Client: The site on my target, a YdhR family protein, has a tryptophan among its helical residues. How does my 63-residue minibinder meet it?

Target: MMELHSEWVEIMHIQVVTFSSDISRDDYEAMVLEGAPVWAAVPSLIIKHFVYNFEEHKFGGIYLWEDEESMQEYCKSDLFKSVIEHPAFSDHKSQIFEVHELGRIMQENK

Starting binder: QETQLEKESKLLAALMNFRYYTRRPGSTEEEKRKARSEAEEALRNAYPELDAEEVIRELAKRQ

Folding the sequences together gives this model.
């Protein structure tokens, strides 16, 4: 019988945030370029994909977090609020998933 | 005191406001002036070595 080791392992979380906007392509791209280094400095954020669909006027981010606590702190932060509460954006939706420890697959450089 | 991340977050928000109010047809002159002033202040706070008024002026030209 396999014993769980005593060291606690943080469960990574995926956060999917989407919203609608009539923002132009140029303004959205400027926001991405200016915002990328800001999100890069967010503690325990492993990666964020800025995502968009200009034809459907849908935008958002897909975040991978090291742990739930860091994600929850971000959701309370002024950074997150400044985006989701901005009058340029509407119809905010957020979905959160735990990442299964055993099912992660990474392609290796061969 | 504010961390650099907090300063840059506020700058990002101020730049979003600046673009929103300067692009939107229904913005009042007061809204445009406030958004510009706040963007300049946020830029001075995050990057005090830059000429904030010049940077914002250049961003406004990209319209």
């Amino acid at each position: 019988m396999m014993e769980l080791h005593s060291e606690w392992v943080e469960i990574m979380h995926i956060q999917v945030v989407t919203f609608s906007s009539d923002i132009s392509r140029d303004d959205y791209e400027a926001m991405v370029l200016e915002g990328a280094p800001v999100w890069a400095a967010v503690p325990s954020l492993i990666i964020k994909h800025f995502v968009y669909n200009f034809e459907e006027h849908k935008f958002g981010g897909i975040y991978l977090w090291e742990d739930e606590e860091s994600m929850q702190e971000y959701c309370k932060s002024d950074l997150f609020k400044s985006v989701i509460e901005h009058p340029a954006f509407s119809d905010h939706k957020s979905q959160i998933f735990e990442v299964h420890e055993l099912g992660r697959i990474m392609q290796e450089n061969k | 005191q504010e961390t650099q991340l907090e300063k840059e977050s506020k700058l990002l928000a101020a730049l979003m406001n600046f673009r929103y109010y300067t692009r939107r047809p229904g913005s009042t002159e007061e809204e445009k002036r406030k958004a510009r002033s706040e963007a300049e202040e946020a830029l001075r706070n995050a990057y005090p070595e830059l000429d904030a008024e010049e940077v914002i002026r250049e961003l406004a030209k990209r319209q």

Consultant: Through helix 1. Binder L12 rests against that tryptophan, target W39, while L5, S9, M16 and Y20 pack along the site. Binder N17 hydrogen-bonds to target H86, and binder R19 and R23 form salt bridges with target E34 and D27, respectively. All structures and binding effects here are computed predictions, not measurements. Each step is compared with the parent, the best design so far.

Client: Does R23->K impair binding to the target?

Consultant: Yes, predicted binding is severely impaired. Binder R23 packs against target D27 and pairs with its charge, whereas the lysine version has no reliable placement. Lysine is also positive, so charge alone apparently does not suffice. The parent stays.

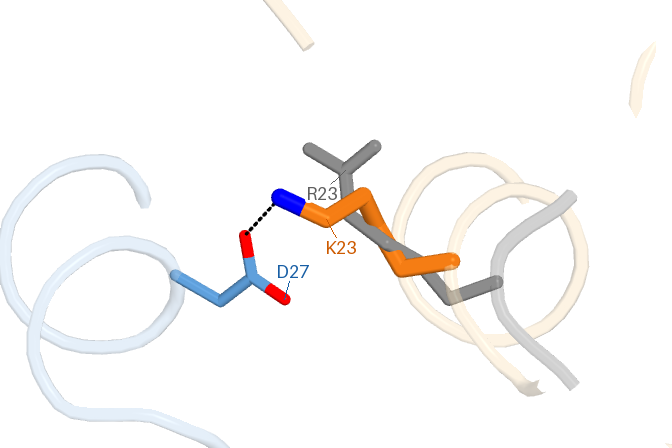
R23->K beside target D27, with the old side chain gray, the new one orange and target residues blue. The close-ups each come from a single predicted structure, whose polar contacts are dashed; some don't hold up in repeat predictions, and the text doesn't count them.

Client: Identify the impact of M16->L on binding strength.

Consultant: Predicted strength falls sharply. Binder M16 lies against target M31, V83 and H86, and with leucine the binding arrangement becomes uncertain. Both are hydrophobic, but flexible, unbranched methionine may fit where a branched side chain cannot. M16 is kept.

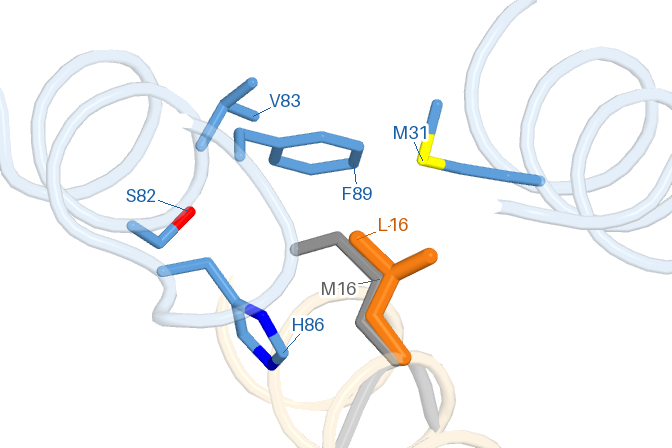
M16->L overlaid on the parent's pose, with target M31, S82, V83, H86 and F89.

Client: Does L12->F make this a weaker binder?

Consultant: No, a much stronger one is predicted. Binder L12 touches target E34, G35 and W39. Phenylalanine keeps those and reaches M31, L79 and V83, probably filling this largely hydrophobic patch more completely. Binder E8 takes over from L5 at target V38, while binder L15 gains target E34 and binder M16 gains target F89. This becomes the parent.

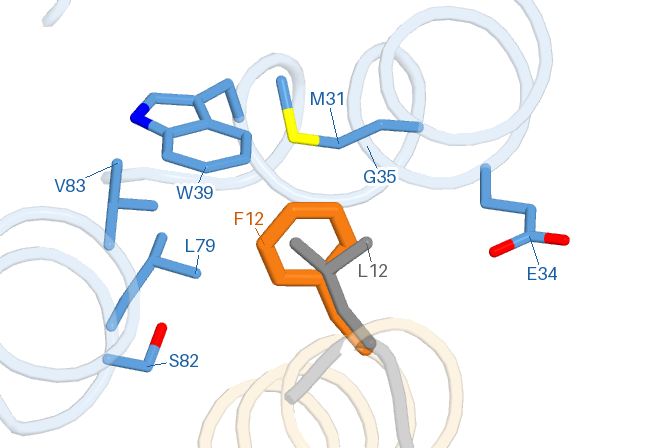
L12->F among target M31, E34, G35, W39, L79, S82 and V83.

Client: Does R33->A bring about stronger binding than the parent's?

Consultant: No, modelled binding roughly matches it. Binder position 33 is on helix 2, where neither arginine nor alanine holds a lasting target contact, which may be why the charge is dispensable. The substitution is not carried forward.

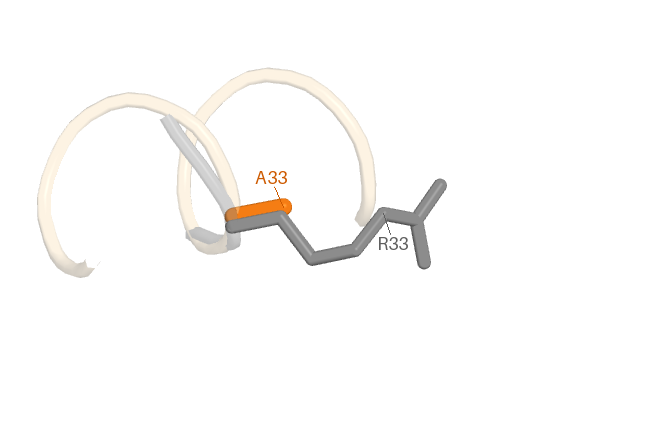
R33->A, with no target residue near enough to draw.

Client: Compared with the parent, does the R19->N version have improved binding?

Consultant: No, predicted binding declines. On helix 1, binder R19 lies against target D27 and A30 and forms a salt bridge with E34. Short, neutral asparagine only grazes E34, suggesting that this acidic stretch suits reach and positive charge. Binder L15 also loses target E34. R19 stays.

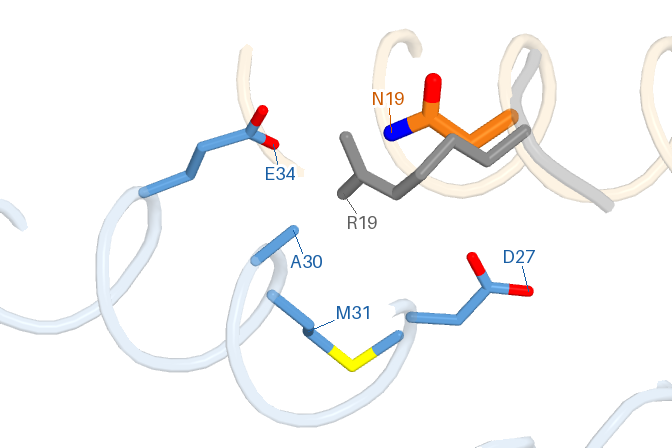
R19->N with target D27, A30, M31 and E34.

Client: What's the effect of F12->L, N17->V and T22->S together?

Consultant: Negative, and strongly so in the prediction. No dependable complex emerges. These helix 1 substitutions remove the ring against target W39 and the side chain that hydrogen-bonds to target H86, while binder T22 has no regular contact to lose. Undoing the earlier phenylalanine gain probably contributes, but this step cannot apportion the loss. None is kept.

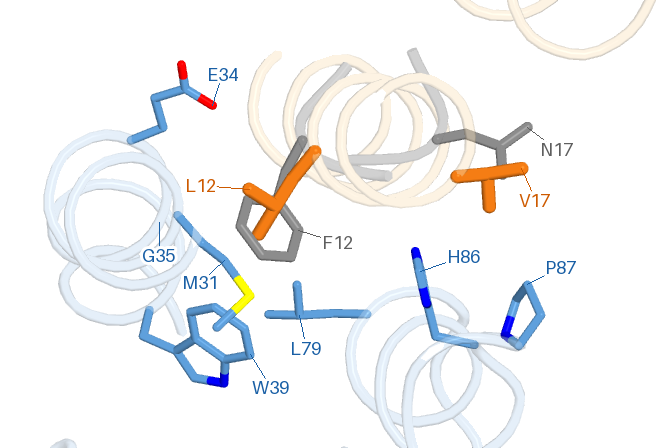
F12->L and N17->V with target M31, E34, G35, W39, L79, H86 and P87.

Client: Does L59->K impair binding?

Consultant: No, it improves predicted binding. Binder L59, on helix 3, has no consistent hold on the target, but lysine forms a salt bridge with target E34. The likely benefit is that another helix now engages the acidic part of the site. Target V83 also passes from binder F12 to M16. The K59 design becomes the parent.

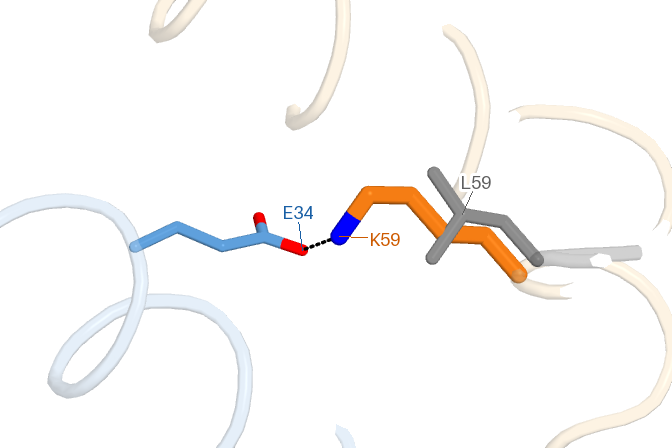
L59->K beside target E34.

Client: What impact does N17->R have on binding strength?

Consultant: Computed strength is essentially unaffected. The hydrogen bond to target H86 goes, and arginine merely brushes H86 and P87. Binder S9 and A13 pick up target D78 and S82, respectively, while binder M16 trades target S82 and V83 for E34. The gains and losses may cancel. The parent keeps N17.

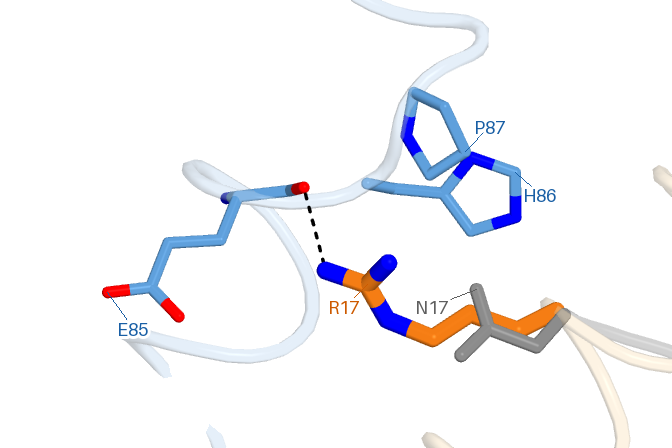
N17->R near target E85, H86 and P87.

Client: Does E53->A make the binder weaker?

Consultant: Yes, it is predicted to be weaker. Neither glutamate nor alanine at this helix 3 position stays in touch with the target, and the only contact change is that binder F12 regains target V83. The contacts do not explain the decline. E53 is retained.

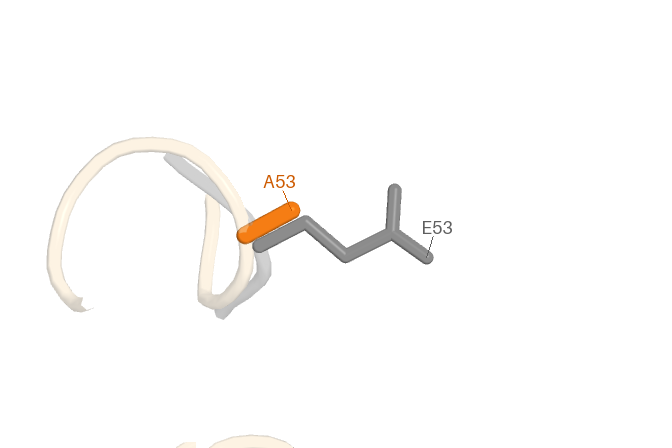
E53->A, with no target residue close enough to show.

Client: Does F12->Y give stronger binding than the parent's?

Consultant: No, modelled binding weakens greatly. Tyrosine still meets target M31, E34, G35 and W39 but loses L79. Binder E8, L15 and R19 also let go of target V38, E34 and A30, respectively. The added hydroxyl is probably hard to accommodate in such nonpolar surroundings, since burying one without a hydrogen-bond partner is costly. F12 stays.

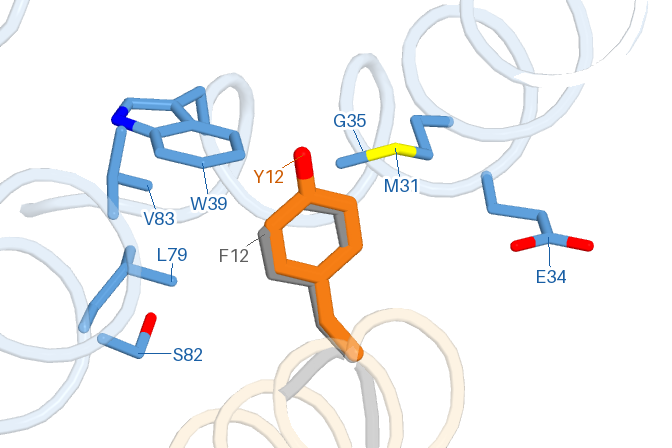
F12->Y among target M31, E34, G35, W39, L79, S82 and V83.

Client: Against the parent, does combining F12->Y, M16->P and Y20->I improve binding?

Consultant: No, predicted binding drops steeply, and the binder cannot be placed with confidence. In the parent, F12 covers the patch around target W39, M16 meets target M31, S82, V83 and H86, and Y20 lies on the target loop of H86, P87 and A88. Tyrosine at 12 is harmful alone, and proline may disrupt helix 1, but each substitution's share is unknown. All are dropped.

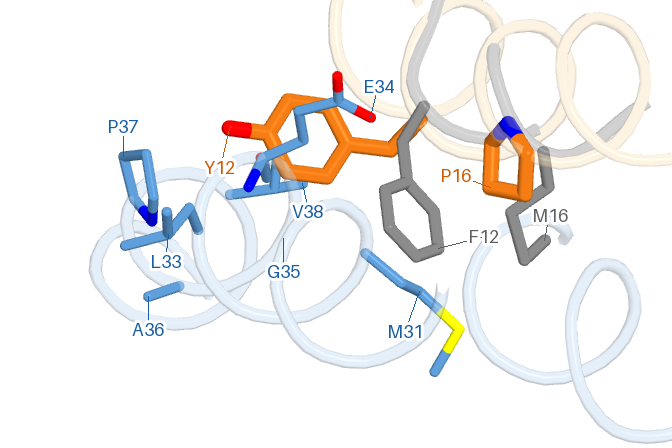
F12->Y and M16->P overlaid on the parent's pose, with target M31 and L33 through V38.

Client: What's the effect of S9->W?

Consultant: Negative, by a large predicted margin. Binder S9 sits against target L79. Tryptophan keeps that and adds target S77, but its neighbours rearrange: binder L5 reaches target P43, binder F12 replaces E8 at target V38, and binder L15 loses target E34. The bulky ring may push helix 1 into a poorer fit. The parent stands.

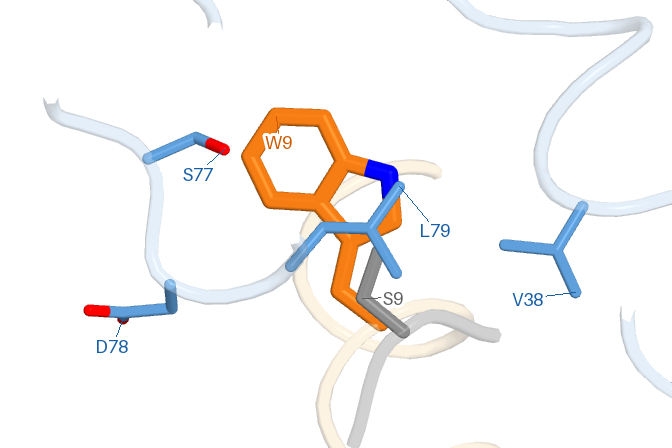
S9->W with target V38, S77, D78 and L79.

Client: Does S9->Y impair binding?

Consultant: Yes, binding is expected to suffer. Where serine touches only target L79, tyrosine also reaches V38, S77 and D78. Yet binder E8 loses target V38, and binder M16 loses target V83. Both aromatic substitutions suggest that there is little room here, and that extra contacts need not mean a better fit. S9 remains.

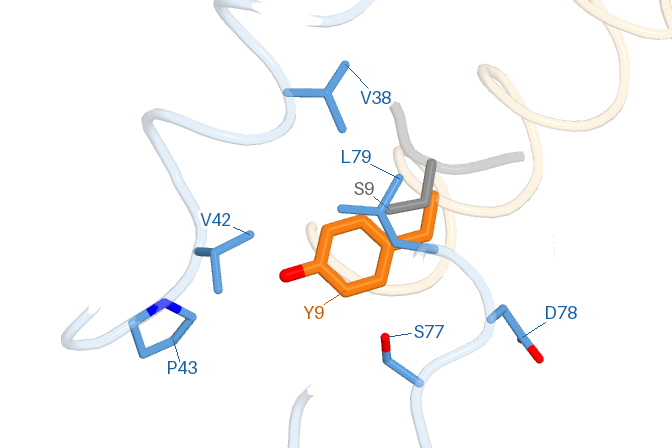
S9->Y with target V38, V42, P43, S77, D78 and L79.

Client: Identify the impact of L5->E on binding strength.

Consultant: Computed strength decreases greatly. Binder L5, early in helix 1, rests on target A41, and the glutamate version finds no convincing position on the target. A charged group is probably a poor match for the nonpolar stretch around target A41, V42 and P43. L5 is kept.

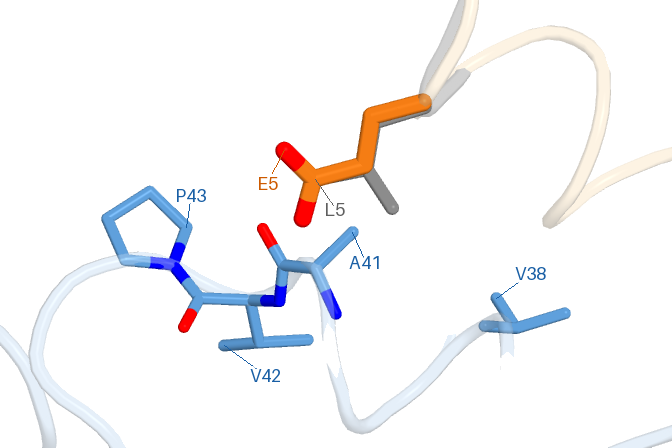
L5->E overlaid on the parent's pose, with target V38, A41, V42 and P43.

Client: Do E8->D, N17->R and R23->T together make a weaker binder?

Consultant: No, a stronger one is predicted. Binder D8 keeps glutamate's contact with target V38. Binder R17 gives up the hydrogen bond to target H86 and only skims that loop, while T23 gives up the salt bridge and scarcely reaches target D27. Binder L5, S9 and A13 gain target V42, D78 and S82, respectively, as binder L15 and M16 shed some packing.

Helix 1 may be settling differently. Because N17->R alone is neutral, the gain seems to need at least one of the other substitutions, but neither is isolated. All three enter the parent.

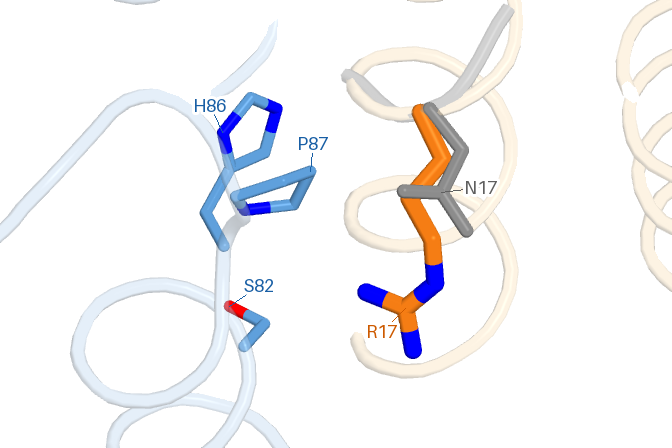
N17->R, from the combined substitutions, with target S82, H86 and P87.

Client: Does K34->R bring about stronger binding than the parent's?

Consultant: No, predicted binding is on a par. Binder position 34, on helix 2, stays positive and makes no persistent target contact with either side chain, so the interface probably feels little difference. The parent is unchanged.

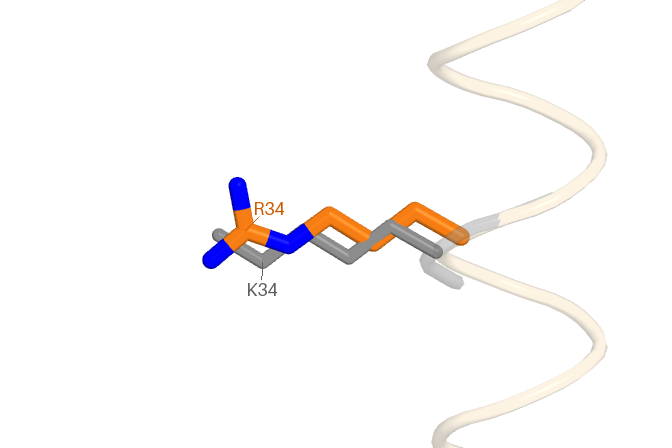
Binder K34->R, with no target residue within drawing range.

Client: Which design is best overall?

Consultant: The one carrying E8->D, L12->F, N17->R, R23->T and L59->K. It is predicted to bind far better than the starting binder, and its interface is modelled with confidence.

Final binder: QETQLEKDSKLFAALMRFRYYTTRPGSTEEEKRKARSEAEEALRNAYPELDAEEVIREKAKRQ

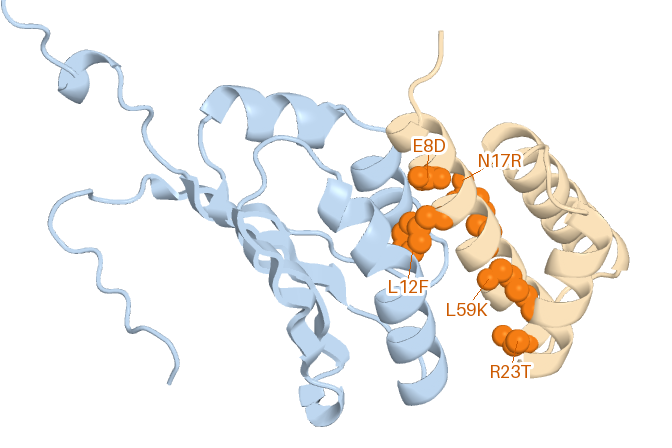
The whole final complex, with the target pale blue, the binder pale orange and side chains that differ from the start as orange spheres.

Client: So what does this target want from a binder?

Consultant: The predictions favor a helix with phenylalanine at binder position 12, against target M31, W39 and L79. Around it, they favor flexible methionine at 16, nonpolar leucine at 5 and a small residue such as serine at 9. Binder Y20 covers the target loop from H86 to A88, though no step changes it alone. For the acidic edge, they favor long, positive side chains: in the final design, binder R19 pairs with target D27 and binder K59 with target E34.

On the binder, they disfavor leucine or tyrosine at 12, leucine at 16, large rings at 9, glutamate at 5, asparagine at 19 and, for unclear reasons, alanine at 53. Position 23 may depend on context: lysine fares badly in the starting binder, yet threonine is part of an improved combination, so the predictions do not always require a salt bridge there.